The site on this Variovorax nuclear transport factor 2 family protein poses a mixed chemical problem. Its strands present aromatic and aliphatic side chains, while an adjoining loop carries aspartates and exposed backbone groups. A binder has to cover the greasy surface without stranding the polar groups beside it.

Target sequence: MGTTKPQTTNLSPAQALTPQAQGKRIHWSGGINAIEAQEGARQCFTLLHATFDAQGVLQWPRDEQQFIACGAGDYDRDLVALYTLVSFDGRVVGQRMFLGKPVPVIEIEALYRHSDCVQGDEKIPACYSGLLQPRKP

Starting nanobody: QLQLVESGGGLVQAGGSLRLSCTASGSAFIMGWFRQGPGKEREFVASIKVFSGTTYYVDSVKGRFTISRDNAKNTLYLQMNSLKSEDTAVYYCAARTNVNGNEFDHWGKGTRVTVSS

Co-folded model of the target and the binder:
């Protein structure tokens, strides 16, 4: 995340299921709902989509949209686990079936972890907010 | 914007039980209960992470109080058993809605619980 970000499109995960969405850059957030078995140096997560308003207030859309985010490398499991709240900058690269529904797939360009604690005086993984870098394979 | 409305407070004898409710008008990702006794600072009682269901309690209420949530009704509960006089307080529902910072950012007006000996 530099001083200038690549242009992103205002697409929802459902809107990203069209051919016109291929290659488009997005900024999507969500809670990790599944972690897929890693194959080689590639890791995939399935997320329940959430949004933030201009003040940073979390919204869980009632439409229950999901997306899959995949990238090279491995993330610290103390920081990226089931139910972790994250935001991605990424690029739409396709779609997959998940539990009988098509969901878009993005290639991860950046992963940001959001704190999910309310005890700000402890140095625990749940209180960490920040950009995460995957380890090289 | 987010409204939190508590109910269920009242007068109860020591050893008794009460169940508090808090209805939320919108989304949060952590909700909780705080209390403020006479002449005391507001203190944390319990919280629940909305997405995972994970709960936390202050030590003084562990085993006696249970926090829970009904997602369909967007309602937070606090079941209080084996009540003691030191549990006398105004109980506040609280929510964390903002991902910037680690603080509860919305509060209800409170519901009074009085435990008589």
């Amino acid at each position: 995340m530099g001083t200038t970000k690549p242009q992103t499109t205002n697409l929802s995960p459902a809107q990203a299921l069209t051919p016109q969405a291929q290659g488009k850059r997005i900024h999507w957030s969500g809670g990790i709902n599944a972690i897929e078995a890693q194959e080689g140096a590639r890791q995939c997560f399935t997320l329940l989509h959430a949004t933030f308003d201009a003040q940073g207030v979390l919204q869980w859309p009632r439409d229950e949209q999901q997306f899959i985010a995949c990238g090279a490398g491995d993330y610290d499991r103390d920081l990226v686990a089931l139910y972790t709240l994250v935001s991605f900058d990424g690029r739409v690269v396709g779609q997959r079936m998940f539990l009988g529904k098509p969901v878009p797939v993005i290639e991860i360009e950046a992963l940001y972890r959001h704190s999910d604690c309310v005890q700000g005086d402890e140095k625990i993984p749940a209180c960490y907010s920040g950009l995460l870098q995957p380890r090289k394979p | 914007q987010l409204q939190l409305v508590e109910s269920g407070g009242g007068l109860v004898q020591a050893g008794g039980s009460l169940r508090l409710s808090c209805t939320a008008s919108g989304s949060a990702f952590i909700m909780g209960w705080f209390r403020q006794g006479p002449g005391k600072e507001r203190e944390f009682v319990a919280s629940i992470k909305v997405f995972s269901g994970t709960t936390y309690y202050v030590d003084s209420v562990k085993g006696r109080f249970t926090i829970s949530r009904d997602n369909a009704k967007n309602t937070l509960y606090l079941q209080m058993n084996s009540l003691k006089s030191e549990d006398t307080a105004v109980y506040y529902c609280a929510a964390r809605t903002n991902v910037n910072g680690n603080e509860f950012d919305h509060w209800g007006k409170g519901t009074r619980v009085t435990v008589s000996s």

All structures and effects on binding described here are computed, not measured. Residues are numbered sequentially along each chain, not by an antibody convention.

## Trial 1

R96T+N98Q+V99T alters the binder's CDR3. R96 hydrogen-bonds to the backbone of target S115 and C117, N98 to that of target Q55, and V99 rests against target F52 and H114. If these substitutions are made, predicted binding is far poorer than at the start. No reliable pose emerges, though threonine is probably too short to replace arginine's hydrogen bonds.

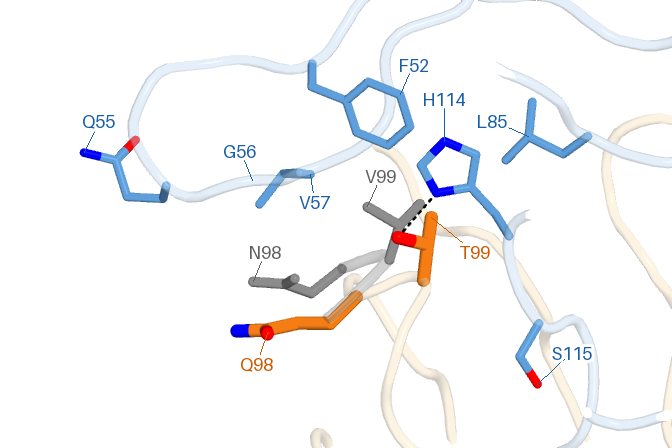
V99T and N98Q near target F52, Q55 and H114, with old side chains gray, new ones orange and target residues blue. These views use one predicted model apiece and draw its polar contacts as dashes; the text counts only contacts that most of the models share.

## Trial 2

R96Y+V99L+N102Y revisits two of those positions and replaces N102, which hydrogen-bonds to target S115. This variant's computed binding is far weaker than that of the running best. Its placement is uncertain, but trading two hydrogen-bonding side chains for rigid rings may suit the target loop poorly.

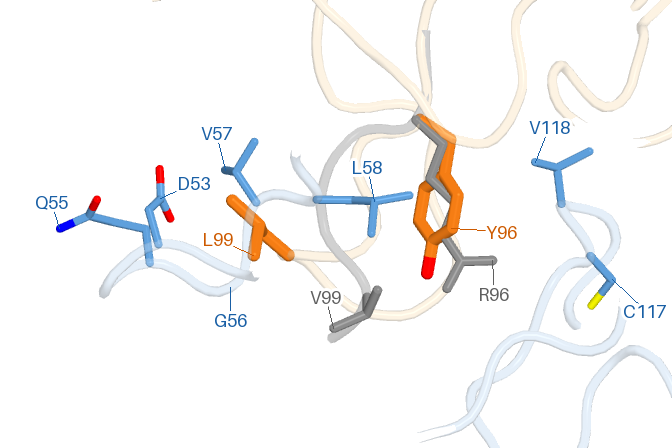
V99L and R96Y, laid onto the earlier pose, near target G56, C117 and V118.

## Trial 3

F51Y+N102Q adds a hydroxyl to F51, which lies against target G31, L48, W60 and Y83, and lengthens the amide that reaches target S115. In the prediction, the pair seems to hurt binding. Both changes are conservative, and without a dependable pose the contacts cannot explain the loss.

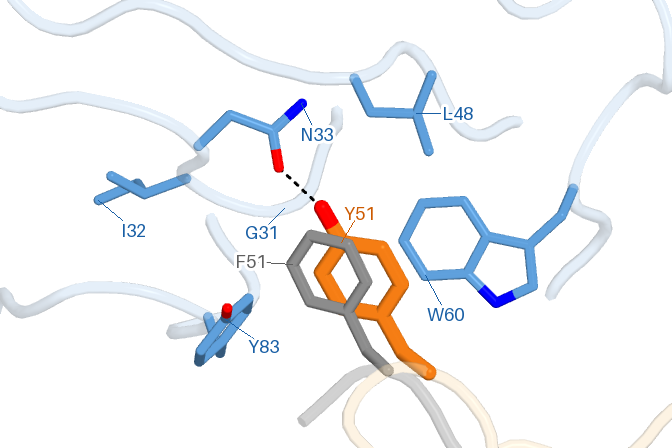
F51Y among target G31, L48, W60 and Y83.

## Trial 4

The binder is changed by F51L+F104E, removing one ring from target W60 and Y83 and another from target V118. What follows is a large predicted impairment, with no settled pose. Glutamate would be a poor partner for valine, especially on an acidic loop, but its effect is not isolated.

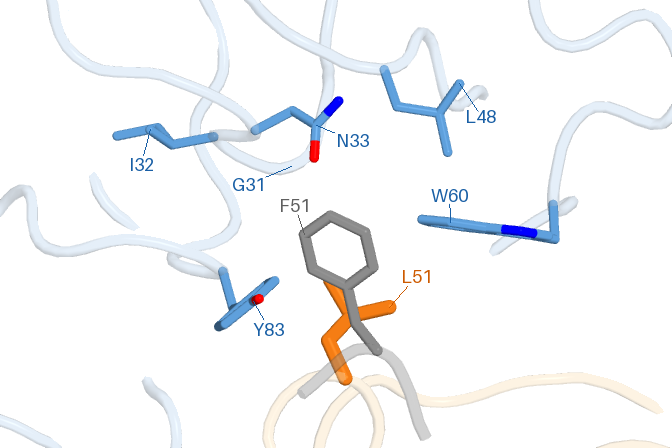
F51L beside target L48, W60 and Y83.

## Trial 5

R96L+V99H replaces the arginine bonded to the target loop's backbone and the valine against target F52 and H114. The modelled outcome is a strongly destabilized complex of uncertain geometry. Every variant changing both R96 and V99 has fared badly, suggesting that at least one of them is an anchor.

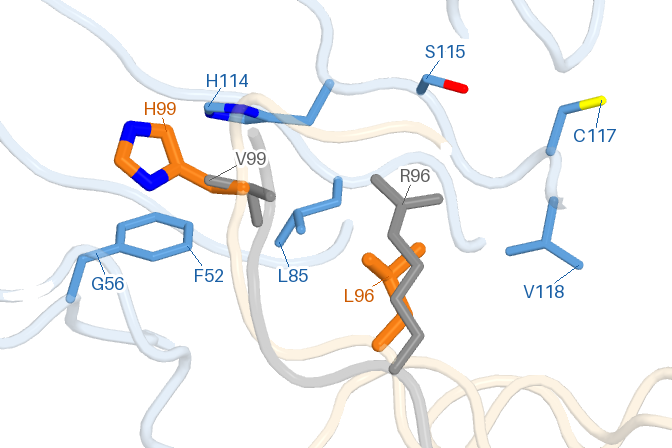
V99H and R96L near target F52, H114, S115 and C117.

## Trial 6

I30N+F51L changes I30, which touches target D116 and V118, along with the ring beside target W60. With both made, binding is expected to be far poorer. No trustworthy pose results; thinning two nonpolar contacts at once may be the cause.

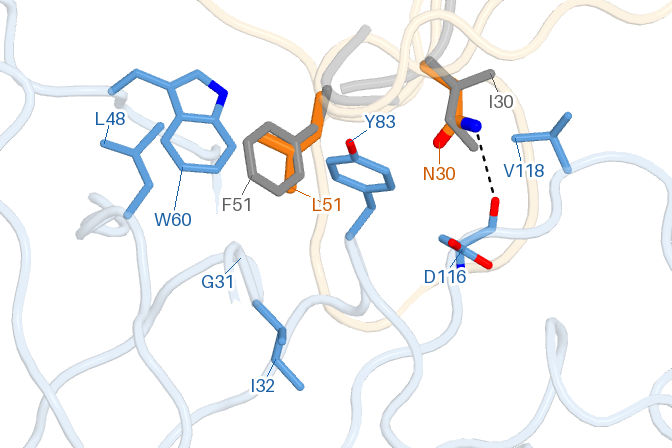
F51L and I30N with target W60, Y83, D116 and V118.

## Trial 7

I30A+T97Y trims the side chain against target D116 and V118 and enlarges T97, whose backbone pairs with that of target L58. Predicted binding is far stronger than that of the starting design, and this variant becomes the running best.

A30 only grazes its old partners, and Y97 brushes target G56 and V57. Elsewhere, binder L2 meets target V57, binder F51 reaches target L85, and binder K49 switches its salt bridge from target D116 to D121, while binder N98 releases target Q55 and G56. The gain may come from a resettling of the whole interface.

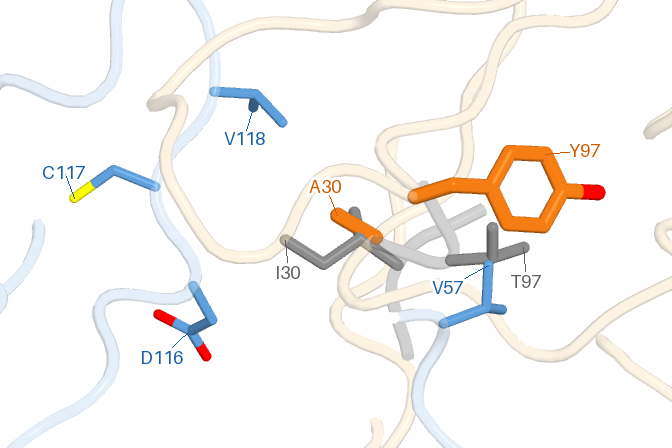
I30A and T97Y near target V57, D116 and V118.

## Trial 8

N102F+E103Y replaces N102, now hydrogen-bonded to target S115 and the backbones of Q119 and C127, and E103, which leans on target Q119. The pair seems to hurt computed binding. F102 contacts target S115, V118 and S129 but keeps only the main-chain bond to Q119. Y103 scarcely reaches that glutamine and binder F104 loses it, so the added rings apparently fail to repay the lost polar contacts.

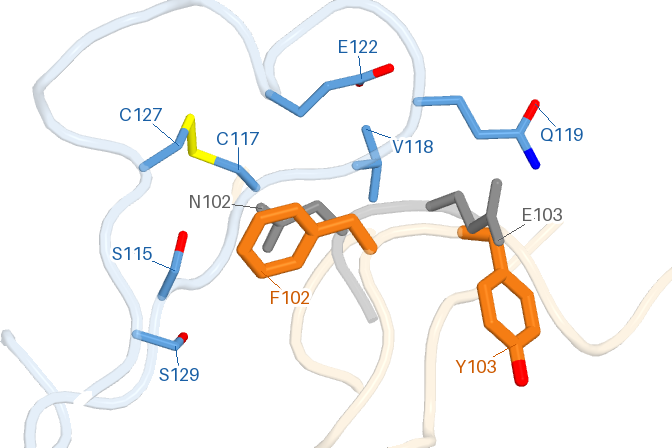
N102F and E103Y beside target S115, V118, Q119 and S129.

## Trial 9

F51V+N102V puts valine in place of both the ring against target W60, Y83 and L85 and the amide bonded to target S115. A large impairment of predicted binding follows. The pose is unresolved, but short, beta-branched side chains plausibly fall short of those partners.

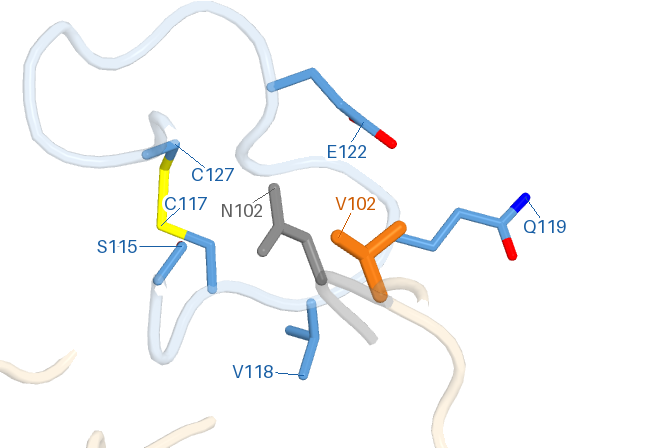
N102V near target S115, C117 and Q119.

## Trial 10

F51L+S52I+N100L changes two binder residues that touch target Y83, plus N100, which grazes target Y112. The computed outcome is severe destabilization, with no reliable pose. Isoleucine might crowd target Y83, although the three effects cannot be separated.

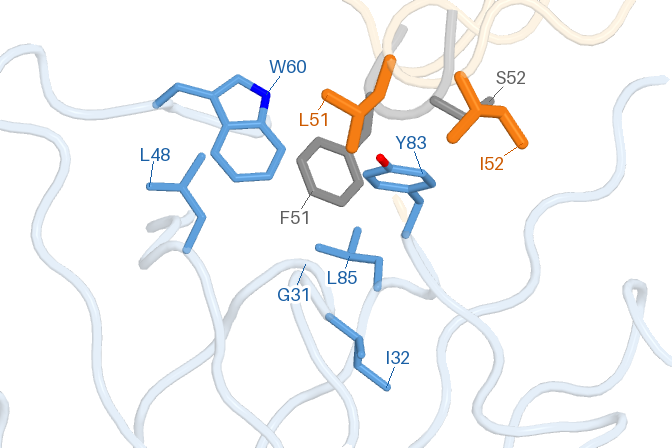
F51L and S52I near target W60, Y83 and L85.

## Trial 11

F29I+G101T alters F29, which contacts target F52, L58, L85 and D116, and G101, which skims target C117. If both are made, binding is predicted to be better, and they are carried forward.

I29 keeps all those partners except target F52, while T101 makes no lasting contact. Binder N98 and V99 gain hydrogen bonds to the backbone of target Q55 and G56, though binder F51 leaves target L85. Better seating of CDR3 is a plausible reason.

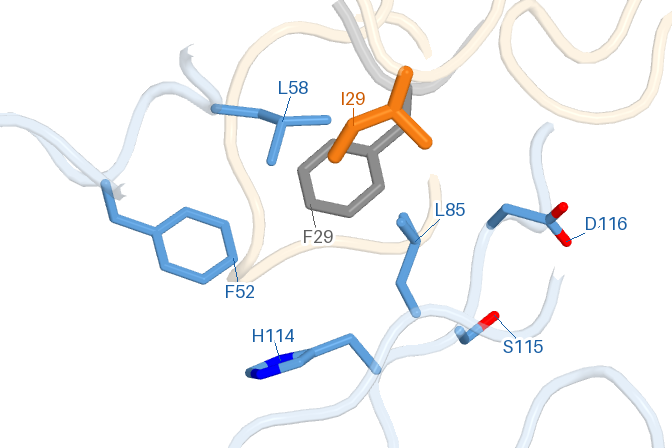
F29I among target F52, L58, L85 and D116.

## Trial 12

F51P+Y97I+N102M changes the binder's contacts with target W60 and Y83, with V57, and with S115, respectively. This variant's modelled binding is far weaker than that of the running best. I97 still meets target V57, and M102 lies on target C117, but P51 hardly reaches target Y83 and L85. Binder V99 also loses target H114, and binder F104 loses target Q119. Uncovering the aromatic patch probably contributes.

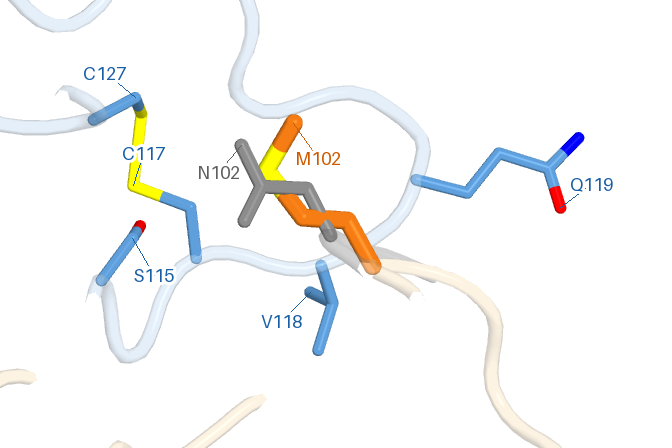
N102M beside target S115, C117 and Q119.

## Trial 13

F51L+N102M+F104W replaces the ring on target G31, W60 and Y83, the amide bonded to target S115 and C127, and the ring on target V118 and Q119. The combination seems to help predicted binding and becomes the running best.

L51 covers target W60, Y83 and L85. M102 lies along target C117 and V118 with a main-chain bond to Q119, and W104 also rests on V118. Nonpolar packing may outweigh the lost hydrogen bonds. The earlier losses involving F51L or N102M evidently depend on the accompanying substitutions or the background.

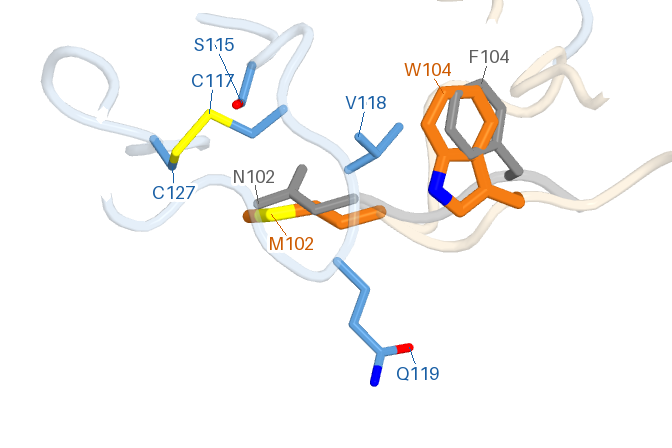
N102M and F104W against target C117, V118 and Q119.

## Trial 14

The binder is changed by K49D+Y97K, where K49 pairs with target D121 and Y97 sits on target V57. What follows is a large predicted impairment. No dependable pose is found, but aspartate would likely be repelled by target D116 and D121, and lysine may be a poor cover for valine.

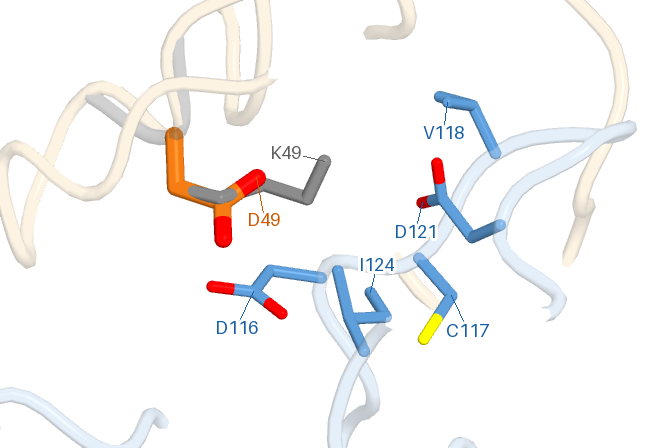
K49D, laid onto the earlier pose, near target D116 and D121.

## Trial 15

T54K+M102N+W104Y changes T54, which has no stable target contact, and two residues resting on target V118. The computed outcome leaves the complex about as stable, so the running best stays. K54 remains unengaged, N102 keeps target C117 and Q119, and Y104 holds target V118 while adding a backbone hydrogen bond to Q119. This loop appears to accept more than one combination.

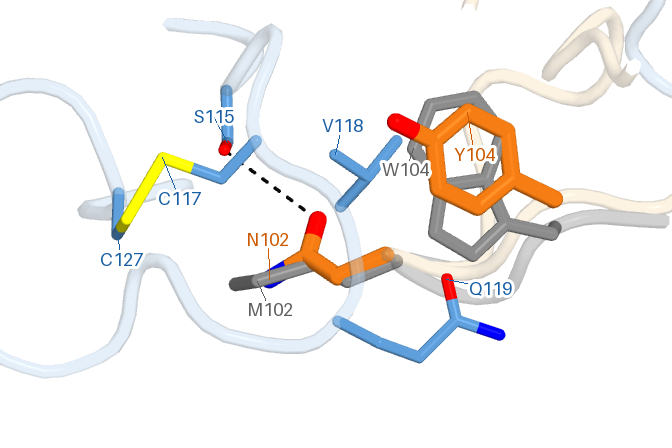
M102N and W104Y beside target C117, V118 and Q119.

## Trial 16

L51R+E103Y replaces the leucine on target W60, Y83 and L85 and a glutamate just touching target Q119. With these substitutions, binding is expected to be poorer. R51 hydrogen-bonds to target N33 and the I32 backbone but leaves L85, while Y103 contacts target V118 and Q119. The added contacts do not explain the loss. Partly burying a charge may be costly, though E103Y also appears in the weaker variant of trial 8.

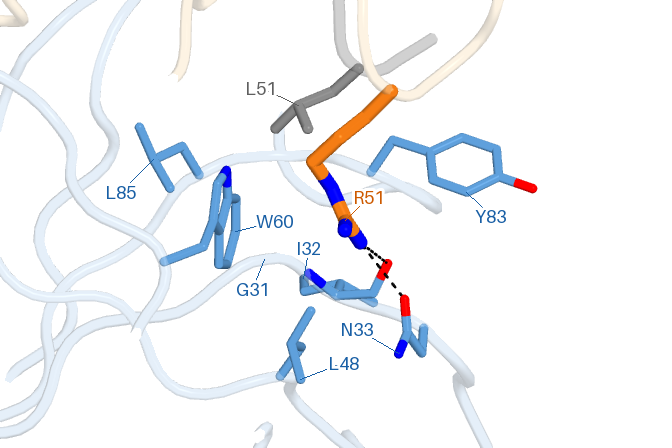
L51R among target I32, N33, W60 and Y83.

## What the target wants

The overall best design comes from trial 13. It carries F29I+I30A+F51L+T97Y+G101T+N102M+F104W and is predicted to bind far better than the start, with a confidently modelled interface.

Final sequence: QLQLVESGGGLVQAGGSLRLSCTASGSAIAMGWFRQGPGKEREFVASIKVLSGTTYYVDSVKGRFTISRDNAKNTLYLQMNSLKSEDTAVYYCAARYNVNTMEWDHWGKGTRVTVSS

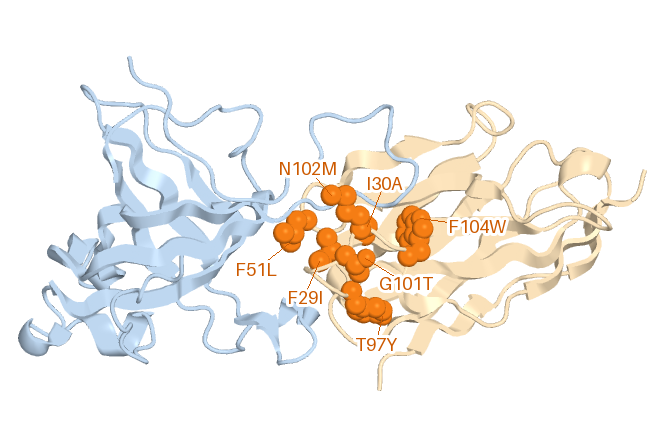
The final complex, with the target pale blue, the binder pale orange and the substituted side chains as orange spheres.

The predictions favor a few polar anchors within nonpolar packing. Binder K49 supplies a positive charge for target D121, R96 bonds to the target loop's backbone, and N98 and V99 hold the backbone of target Q55 and G56, with the valine against target F52 and H114. Binder position 51 suits leucine or phenylalanine over target W60 and Y83, depending on context. Position 102 takes methionine or asparagine along target C117, and 104 an aromatic ring on target V118. Smaller side chains at binder 29 and 30 are favored alongside tyrosine at 97, though no substitution is tested alone.

The predictions disfavor acidic residues at binder 49 or 104, replacing R96 and V99 together, aromatic rings at 102, and proline, valine or arginine at 51.